Tuning a nanobody against EngB

The target is the probable GTP-binding protein EngB from Staphylococcus aureus: MKVNPNNIELIISAVKEEQYPETELSEVALSGRSNVGKSTFINSMIGRKNMARTSQQPGKTQTLNFYNIDEQLIFVDVPGYGYAKVSKTQREKFGKMIEEYITKRENLQLVIQLVDLRHDPTQDDILMYNYLKHFDIPTLVICTKEDKIPKGKVQKHIKNIKTQLDMDPDDTIVSYSSIQNNKQQQIWNLIEPYIS

The starting nanobody, numbered sequentially along its chain: QVQLQESGGGLVQAGGSLRVSCAASGRTLSNYAMAWFRQAPGKEREFLAAMTSSGVASYGDSVRGRFTISRDYAKNSVDLQLDGLRPEDTAVYYCAAGLGLFGLSNPDAYDYWGQGTQVTVSS

Predicted complex (target, then binder):
């Protein structure tokens, strides 16, 4: 699958279903803890430098960002989950926004769940994975920051994450370095079956 | 005003089972995540299990495979089945409720807490 990096645009930033774009395109959502490197991952996959941006400042409104990717699919940038420096009210709004999207949006064909290769999955990572499996959402697990792990130890870290998530054997897990952009085409090949 | 009341605690021999229950009154908690924590003397409160408002369960590592959380939305209640009990499971077991989907292993995610029920496991 080839993506023209010059034909990519943000369609809309949404906080509720009535704002979701009206298209026939398949949607691939990207999820992960805050600071897992989700924006860097998105930008490396689409060949852009600053298209997706992280809003990690307290008090800033969190939205679902819908990107038209070369008129072939939509990336949905889901706000990072996590326990850090947000109020209980903001955490509630964030959870409802994500739950509404995942459970109601028919265009959603795949969730890419990003986890940090360097660490054990957090309880939030495990909860998100179990949540996706509960609703039978096709899931691809991508372990970010591969460049931070000695090459000979990468497979050990992947195996540990797979075990701790108790992954469905039919779900795929791979590692990736957004800085090195070392597996872009492999990841597109994993995504392609869900959008055609 | 929401009140949570735990029940079902007691004394049990090692290897035995108990079922603890948490009933909510004051309002329906169907939109709430519900969770169980425990606290032994001199220790911090430990996450055991949570269930989102939509029924997705998660478990702490120390109890995975032994404890099972379930909800009865019609009865406005949440239960924790405790199997394979060990003396180190001796603690006060607390029910909690909060709005939200994520961060449910953190006690700060919960707005309402029960008074607790004592579980004692003898060797």
């Amino acid at each position: 699958m080839k993506v023209n990096p010059n034909n990519i645009e943000l369609i809309i930033s949404a906080v509720k279903e009535e704002q979701y774009p009206e298209t026939e395109l398949s949607e691939v959502a990207l999820s992960g803890r805050s600071n897992v490197g989700k924006s860097t991952f998105i930008n490396s996959m689409i060949g852009r430098k600053n298209m997706a941006r992280t809003s990690q400042q307290p008090g800033k409104t969190q939205t679902l960002n819908f990107y038209n990717i070369d008129e072939q699919l939509i990336f949905v940038d889901v706000p990072g989950y996590g326990y850090a420096k947000v109020s209980k009210t903001q955490r509630e709004k964030f959870g409802k926004m994500i739950e509404e999207y995942i459970t109601k949006r028919e265009n959603l064909q795949l969730v890419i769940q990003l986890v940090d290769l360097r660490h054990d999955p957090t309880q939030d990572d495990i909860l998100m994975y179990n949540y996706l499996k509960h609703f039978d959402i096709p899931t691809l697990v991508i372990c970010t920051k591969e460049d931070k792990i000695p090459k000979g130890k990468v497979q050990k870290h992947i195996k540990n994450i797979k075990t701790q998530l108790d992954m469905d054997p039919d779900d795929t897990i791979v590692s990736y370095s957004s800085i090195q952009n070392n597996k872009q085409q492999q990841i597109w090949n994993l995504i392609e079956p869900y959008i055609s | 005003q929401v009140q949570l009341q735990e029940s079902g605690g007691g004394l049990v021999q090692a290897g035995g089972s108990l079922r603890v229950s948490c009933a909510a009154s004051g309002r329906t908690l169907s939109n709430y995540a519900m969770a169980w924590f425990r606290q032994a003397p001199g220790k911090e409160r430990e996450f055991l299990a949570a269930m989102t408002s939509s029924g997705v369960a998660s478990y702490g590592d120390s109890v995975r495979g032994r404890f099972t959380i379930s909800r009865d939305y019609a009865k406005n209640s949440v239960d924790l089945q405790l199997d394979g009990l060990r003396p180190e499971d001796t603690a006060v077991y607390y029910c909690a409720a909060g709005l939200g989907l994520f961060g449910l292993s953190n006690p700060d995610a919960y707005d309402y807490w029960g008074q607790g029920t004592q579980v004692t496991v003898s060797s």

All structures and outcomes here are computed, not measured, and real binding may differ.

Asn106 in the binder's CDR3 makes no steady contact with the target. Is Asn106Ile predicted to improve on the starting design, our first baseline? No, they are roughly equal. Isoleucine finds no steady partner either, which probably explains the indifference, although the binder's Phe47, Val56 and Ser58 pick up contacts elsewhere. The swap is dropped.

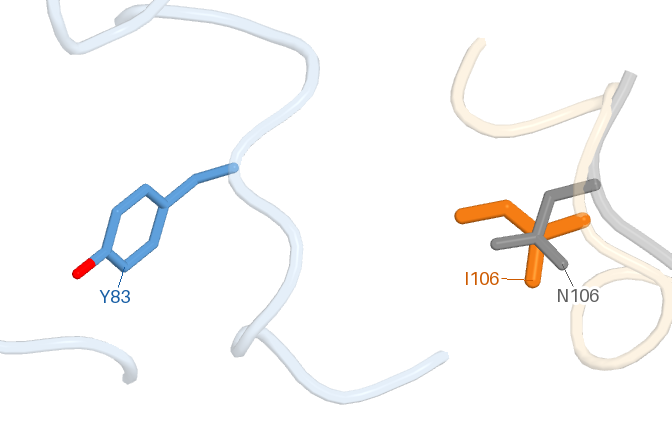
Asn106Ile with the target's Tyr83, showing the old side chain in gray, the new one in orange and target residues in blue. Each close-up shows one of several predicted models, with close polar atoms joined by dashes; some don't hold up in repeat predictions, and the text doesn't count them.

Leu99 in the binder's CDR3 packs against the target's helical Glu92. Does Leu99Glu help or hurt predicted binding? It helps, and becomes the baseline. The glutamate still lies against Glu92, despite their like charges, and forms a salt bridge with the target's Lys96, while the binder's Phe102 gains contact with the target's Asp124. A polar side chain may suit these charged surroundings better than leucine, whether or not the bridge itself matters.

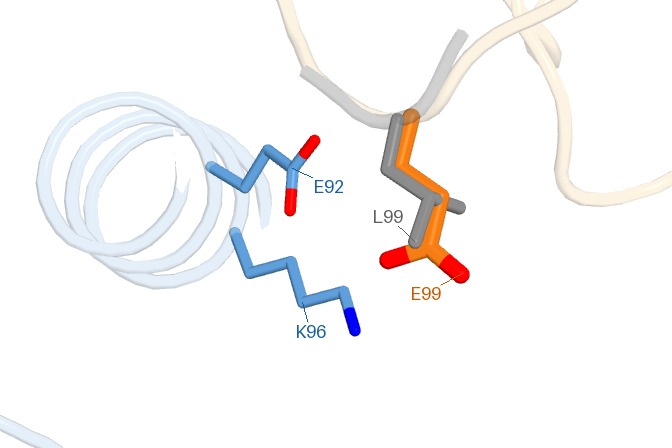
Leu99Glu with the target's Glu92 and Lys96.

The backbone of CDR3's Gly103 hydrogen-bonds to the target's Asp124. Does Gly103Arg represent an improvement in predicted binding? No, a large regression, with no reliable placement on the target. Arginine might seem a natural partner for aspartate, but a backbone this close to the target probably leaves no room for it. Glycine stays.

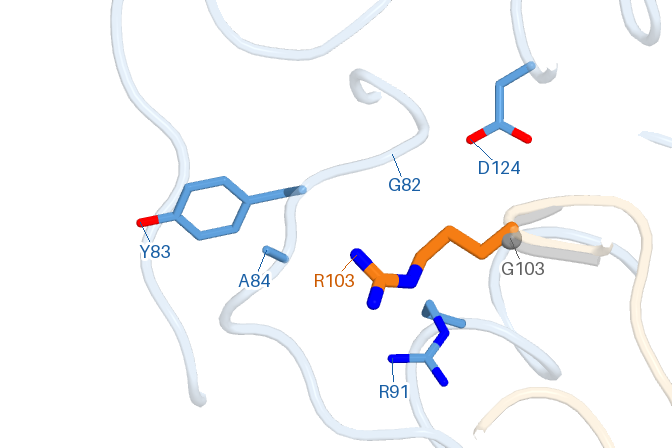
Gly103Arg with the target's Gly82, Tyr83, Ala84, Arg91 and Asp124.

Gly100, also in CDR3, only brushes the target's Glu92. Weaker or stronger in the prediction: the binder with Gly100Arg? Much weaker, and again the binding arrangement is uncertain. So light a contact does not explain the loss, but the loop may need glycine's small size or its freedom to bend. This glycine stays too.

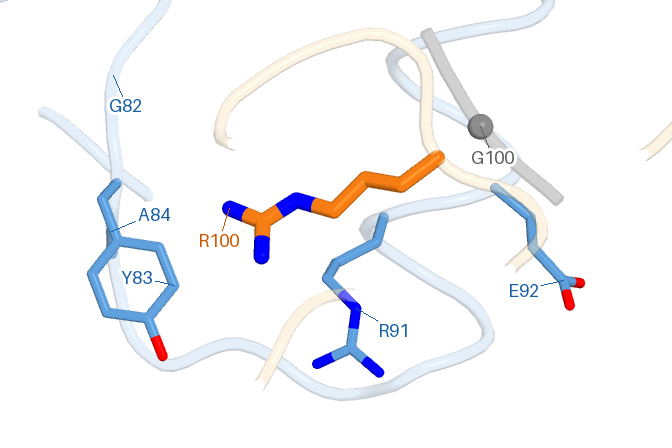
Gly100Arg with the target's Gly82, Tyr83, Ala84, Arg91 and Glu92.

In CDR3, Leu101 rests on the target's Gly95 and Tyr131, while Ala109 grazes the target's Lys88. Is Leu101Thr + Ala109Glu predicted to improve on the baseline? Yes, and both swaps are carried forward. Thr101 keeps Gly95 but lets go of Tyr131, Glu109 forms a salt bridge with the target's Arg91, and the binder's Phe102 gains packing on the target's Gly95 and Leu127. The charge pair is a plausible source of the gain, but this mutant cannot separate the swaps.

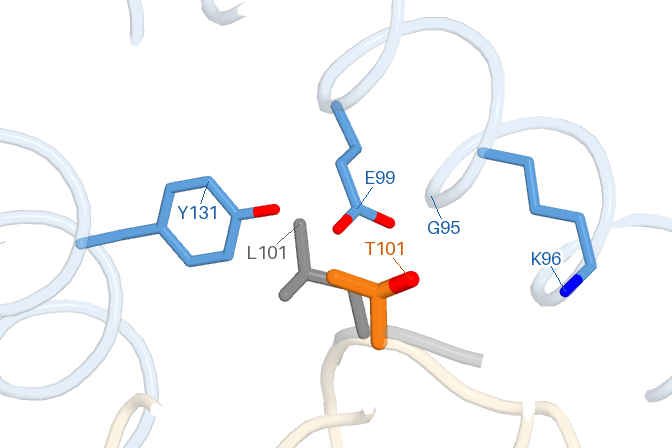
Leu101Thr with the target's Gly95, Lys96, Glu99 and Tyr131.

The binder's Glu109 now pairs with the target's Arg91. Does Glu109Asn help or hurt in the model? It hurts badly. Asparagine still hydrogen-bonds to Arg91, and the binder's Thr101 reaches the target's Tyr131, yet these do not compensate. A shorter, neutral amide seems a poor substitute for a carboxylate facing arginine, so Glu109 is retained.

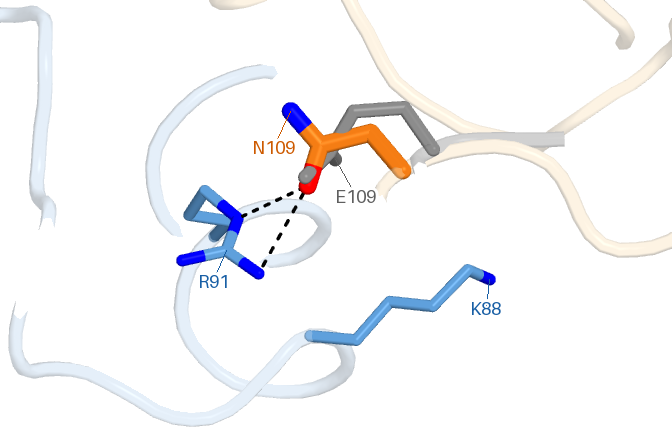
Glu109Asn with the target's Lys88 and Arg91.

In the current baseline, the binder's Glu99 sits against the target's like-charged Glu92, and its bridge to Lys96 is no longer evident. Does Glu99Lys improve modelled binding? No; it is neither better nor worse. Lysine packs on Glu92 and removes the like-charge pairing without forming a salt bridge. The sign of the charge apparently matters little here, which argues against crediting the earlier gain to a particular ion pair. Glutamate remains.

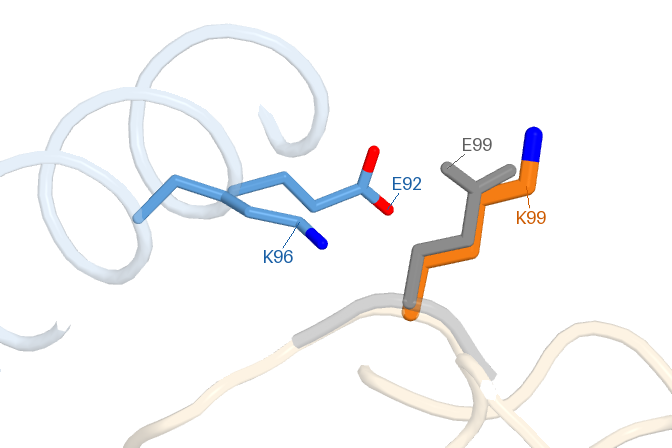
Glu99Lys with the target's Glu92 and Lys96.

Thr52 in the binder's CDR2 lightly touches the target's Leu127 and Tyr131. Weaker or stronger, as predicted: the binder with Thr52Tyr? Far weaker, with no dependable docked position. Light contact need not mean spare room, and an aromatic ring probably crowds the target's helix here. Threonine is kept.

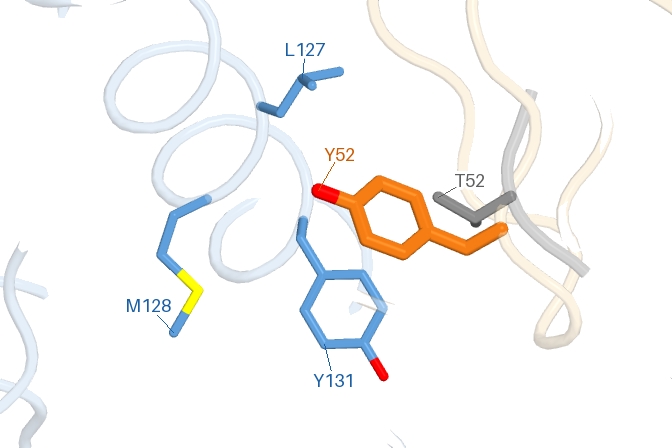
Thr52Tyr with the target's Leu127, Met128 and Tyr131.

Next door in CDR2, Ser53 just reaches the target's own Glu99. Is Ser53Lys expected to improve on the baseline? No, it is a step backward. Lysine does form a salt bridge with that glutamate, and the binder's Thr52 settles onto the target's Leu127, so the contacts do not explain the loss. Restraining a flexible lysine and stripping away its water may cost more than the bridge returns. Serine stays.

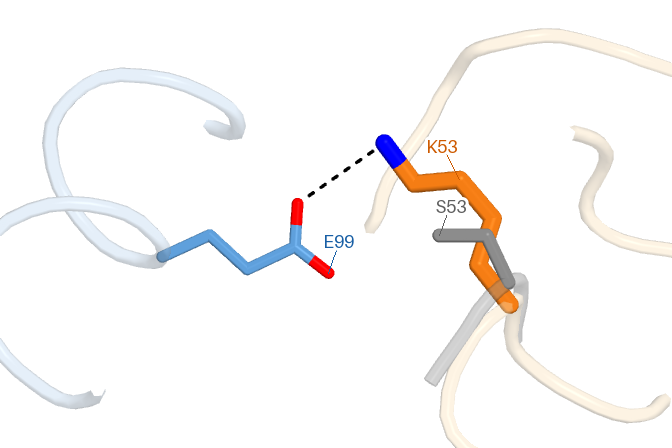
Ser53Lys with the target's Glu99.

CDR2's Ser54 hydrogen-bonds to the target's Glu99, makes a backbone hydrogen bond to its His134 and packs on its Phe135. Does Ser54Leu help or hurt predicted binding? It helps, and joins the baseline. Leucine gives up the hydrogen bond to Glu99 and packs against both that residue and Phe135. Covering an aromatic ring with a nonpolar side chain is probably worth more than a hydroxyl bond that water could also supply.

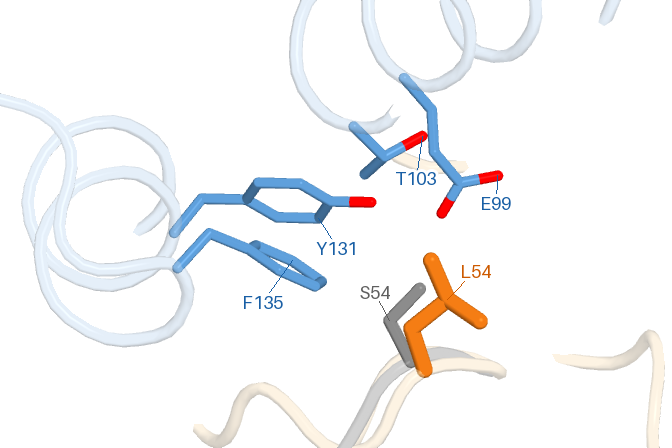
Ser54Leu with the target's Glu99, Thr103, Tyr131 and Phe135.

Phe102 in CDR3 nestles among the target's loop residue Tyr81 and its helical Gly95, Ile98, Asp124, Leu127 and Met128. Does Phe102Pro represent an improvement in computed binding? No, a severe regression that leaves no trustworthy complex. Proline is likely too small to fill this largely hydrophobic pocket, and it also constrains the loop's backbone. The swap is discarded.

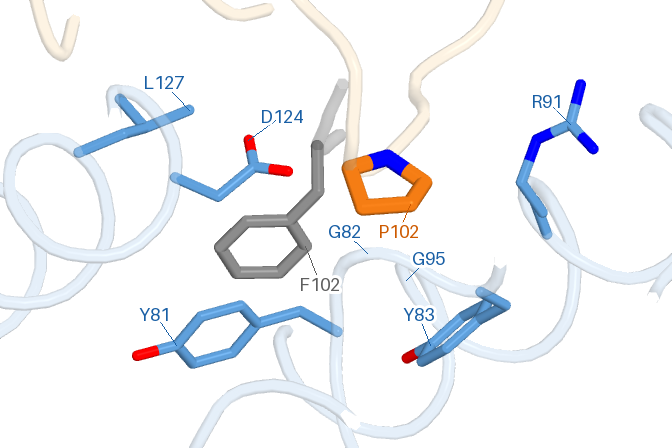
Phe102Pro, laid onto the baseline's pose, with the target's Tyr81, Gly82, Tyr83, Arg91, Gly95, Asp124 and Leu127.

With the binder's Phe102 in that pocket and its Glu109 bridging to the target's Arg91, is Phe102Leu + Glu109Phe predicted to be weaker or stronger? Much weaker, and the model cannot place it with confidence. The pair shrinks the pocket residue and removes the acid facing Arg91. Either could be costly, and this mutant alone cannot divide the blame. Neither swap is kept.

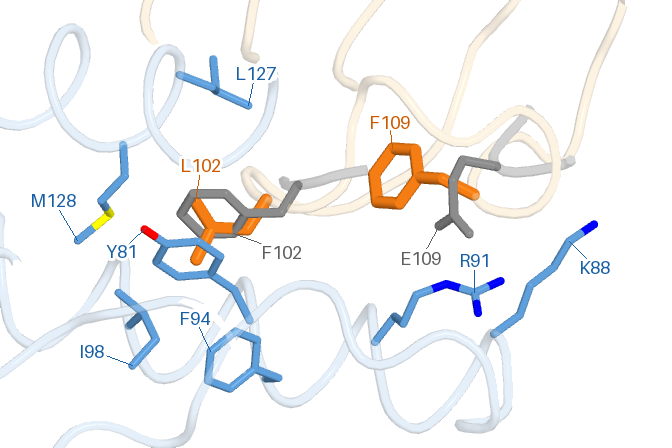
Phe102Leu + Glu109Phe with the target's Tyr81, Lys88, Arg91, Phe94, Ile98, Leu127 and Met128.

Is Phe102Leu alone, replacing the ring in the pocket but leaving the binder's Glu109 intact, predicted to improve on the baseline? No, it is a long step backward. Leucine still touches the target's Tyr81, Leu127 and Met128 but loses Gly95, Ile98 and Asp124. Being hydrophobic is apparently not enough, and the pocket seems to need the reach and flat face of phenylalanine, which stays.

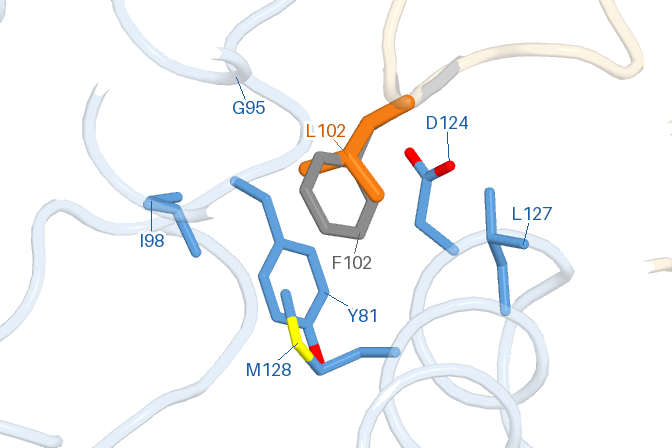
Phe102Leu with the target's Tyr81, Gly95, Ile98, Asp124, Leu127 and Met128.

Val56 in CDR2 lies along a target helix, touching Leu127, Asn130, Tyr131 and His134. Does Val56Leu help or hurt the modelled interaction? It hurts. Leucine holds only Tyr131 and His134. The binder's Leu54 gains the target's Tyr131, but its Ala57 loses a backbone hydrogen bond to Asn130 and its Phe102 slips off Ile98. The longer side chain probably disturbs how CDR2 sits on the helix, so valine is retained.

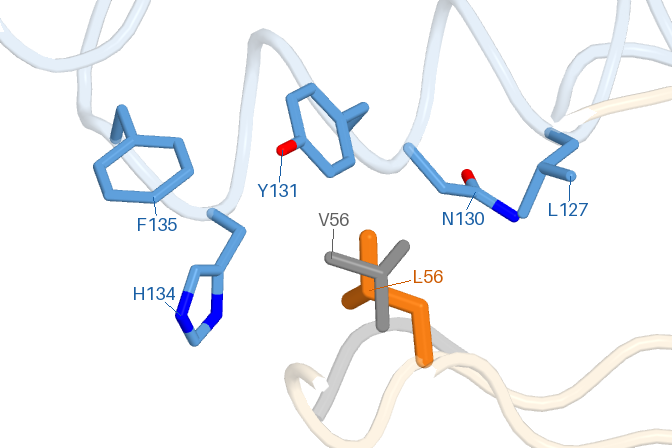
Val56Leu with the target's Leu127, Asn130, Tyr131, His134 and Phe135.

The binder's Leu54 packs on the target's Glu99 and Phe135, while its Asn106 has no steady partner. Does Leu54Ser + Asn106Asp improve predicted binding? No, it is a regression, and both are dropped. Serine regains its hydrogen bond to the target's Glu99 and still touches Phe135, while Asp106 finds no lasting contact. Since leucine already beat serine as a single swap, reversing that probably accounts for the loss.

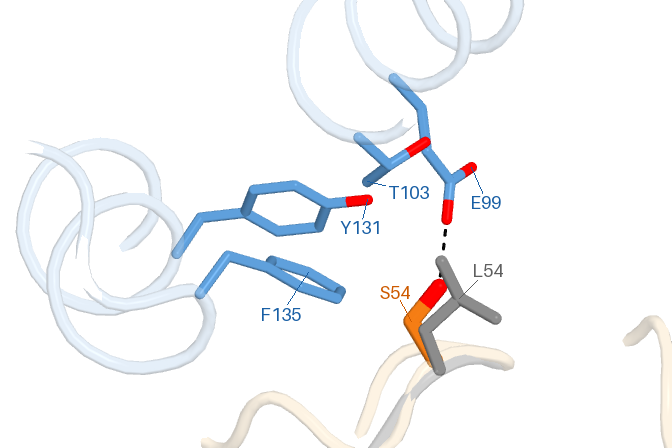
Leu54Ser with the target's Glu99, Thr103, Tyr131 and Phe135.

CDR2's Ser58 skims the target's Leu127, and CDR3's Thr101 rests on its Gly95. Weaker or stronger in the model: the binder with Ser58Thr + Thr101Gln? Weaker, so neither goes forward. Thr58 packs on Leu127 and Gln101 stays on Gly95. These contacts offer no clear reason for the decline, and it cannot be assigned to either swap.

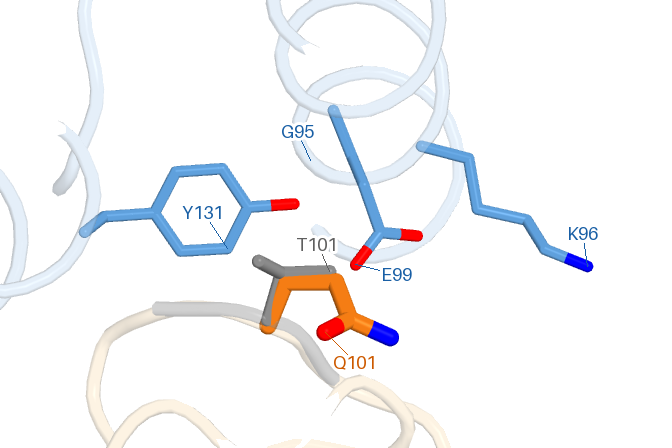
Thr101Gln with the target's Gly95, Lys96, Glu99 and Tyr131.

The binder's Ser58 still only skims the target's Leu127, and Asp108 in CDR3 is at the edge of contact with the target's Lys88. Is Ser58Leu + Asp108Glu predicted to improve on the baseline? Yes, by a wide margin, and both are adopted. Leu58 spreads over the target's Gln123, Ile126 and Leu127, while the binder's Val56 gives up Leu127. Glu108 remains as marginal a contact as aspartate was. Covering the nonpolar patch is the likelier explanation, though neither swap is tested alone.

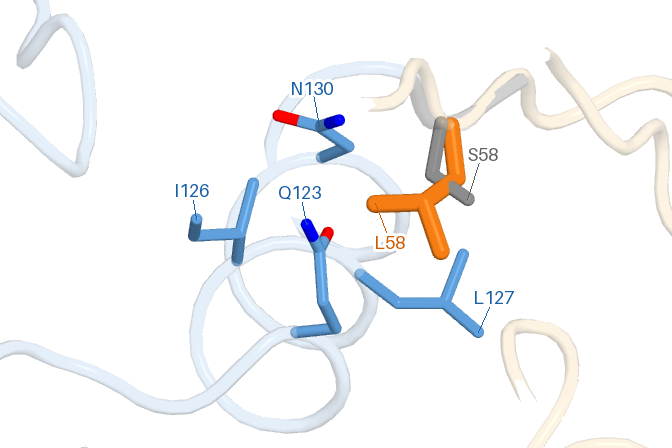
Ser58Leu with the target's Gln123, Ile126, Leu127 and Asn130.

The binder's Val56 now packs on the target's Asn130, Tyr131 and His134. Does Val56Phe help or hurt predicted binding? It hurts greatly. The ring lands on Ile126, Leu127 and Asn130 instead, and the binder's Ala57 loses its backbone hydrogen bond to Asn130. The binder's Leu54 shifts off the target's Glu99 toward Tyr131 and His134, and its Leu58 loses Gln123. As with leucine, extra bulk here seems to unseat CDR2, and valine stays.

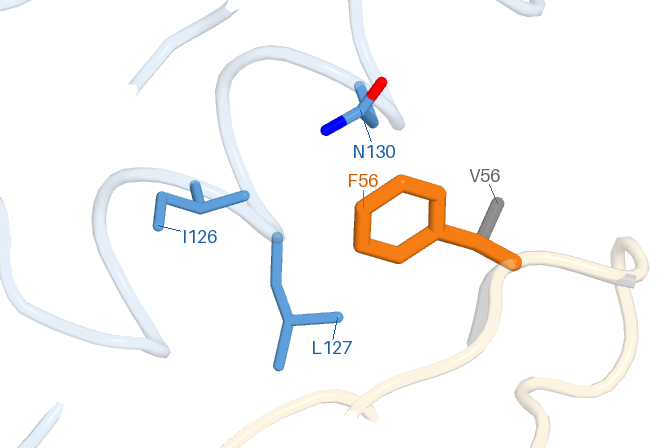
Val56Phe with the target's Ile126, Leu127 and Asn130, the old binder laid onto the new pose.

The best design overall carries Ser54Leu + Ser58Leu + Leu99Glu + Leu101Thr + Asp108Glu + Ala109Glu. It is predicted to bind far better than the start, with a confidently modelled interface.

Its sequence is: QVQLQESGGGLVQAGGSLRVSCAASGRTLSNYAMAWFRQAPGKEREFLAAMTSLGVALYGDSVRGRFTISRDYAKNSVDLQLDGLRPEDTAVYYCAAGEGTFGLSNPEEYDYWGQGTQVTVSS

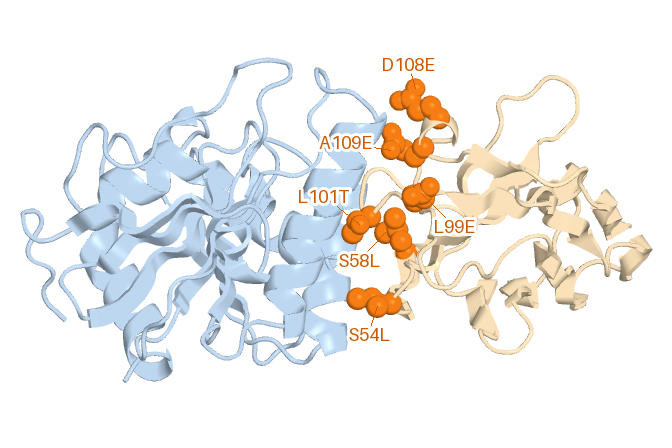
The whole final complex, with the target in pale blue, the binder in pale orange and the side chains that differ from the start as orange spheres.

What does this mostly helical site want from a binder? In CDR3, the predictions favor phenylalanine at 102, filling the pocket lined by the target's Tyr81, Ile98, Leu127 and Met128, and glycine at 100 and 103, the latter with its backbone bonded to the target's Asp124. They favor glutamate at 109, facing the target's Arg91, while the binder's Asp111 pairs with the target's Lys88. Binder position 99 accepts either charge.

In CDR2, they favor nonpolar side chains of the appropriate size: leucine at 54 against the target's Phe135, compact valine at 56 so that Ala57 can bond to the target's Asn130, and probably leucine at 58 over the target's Ile126 and Leu127. They disfavor shrinking the binder's Phe102, neutralizing its Glu109, putting arginine in place of either glycine, and adding bulk at 52 or 56. Lysine at 53 is disfavored too, even though it makes a salt bridge.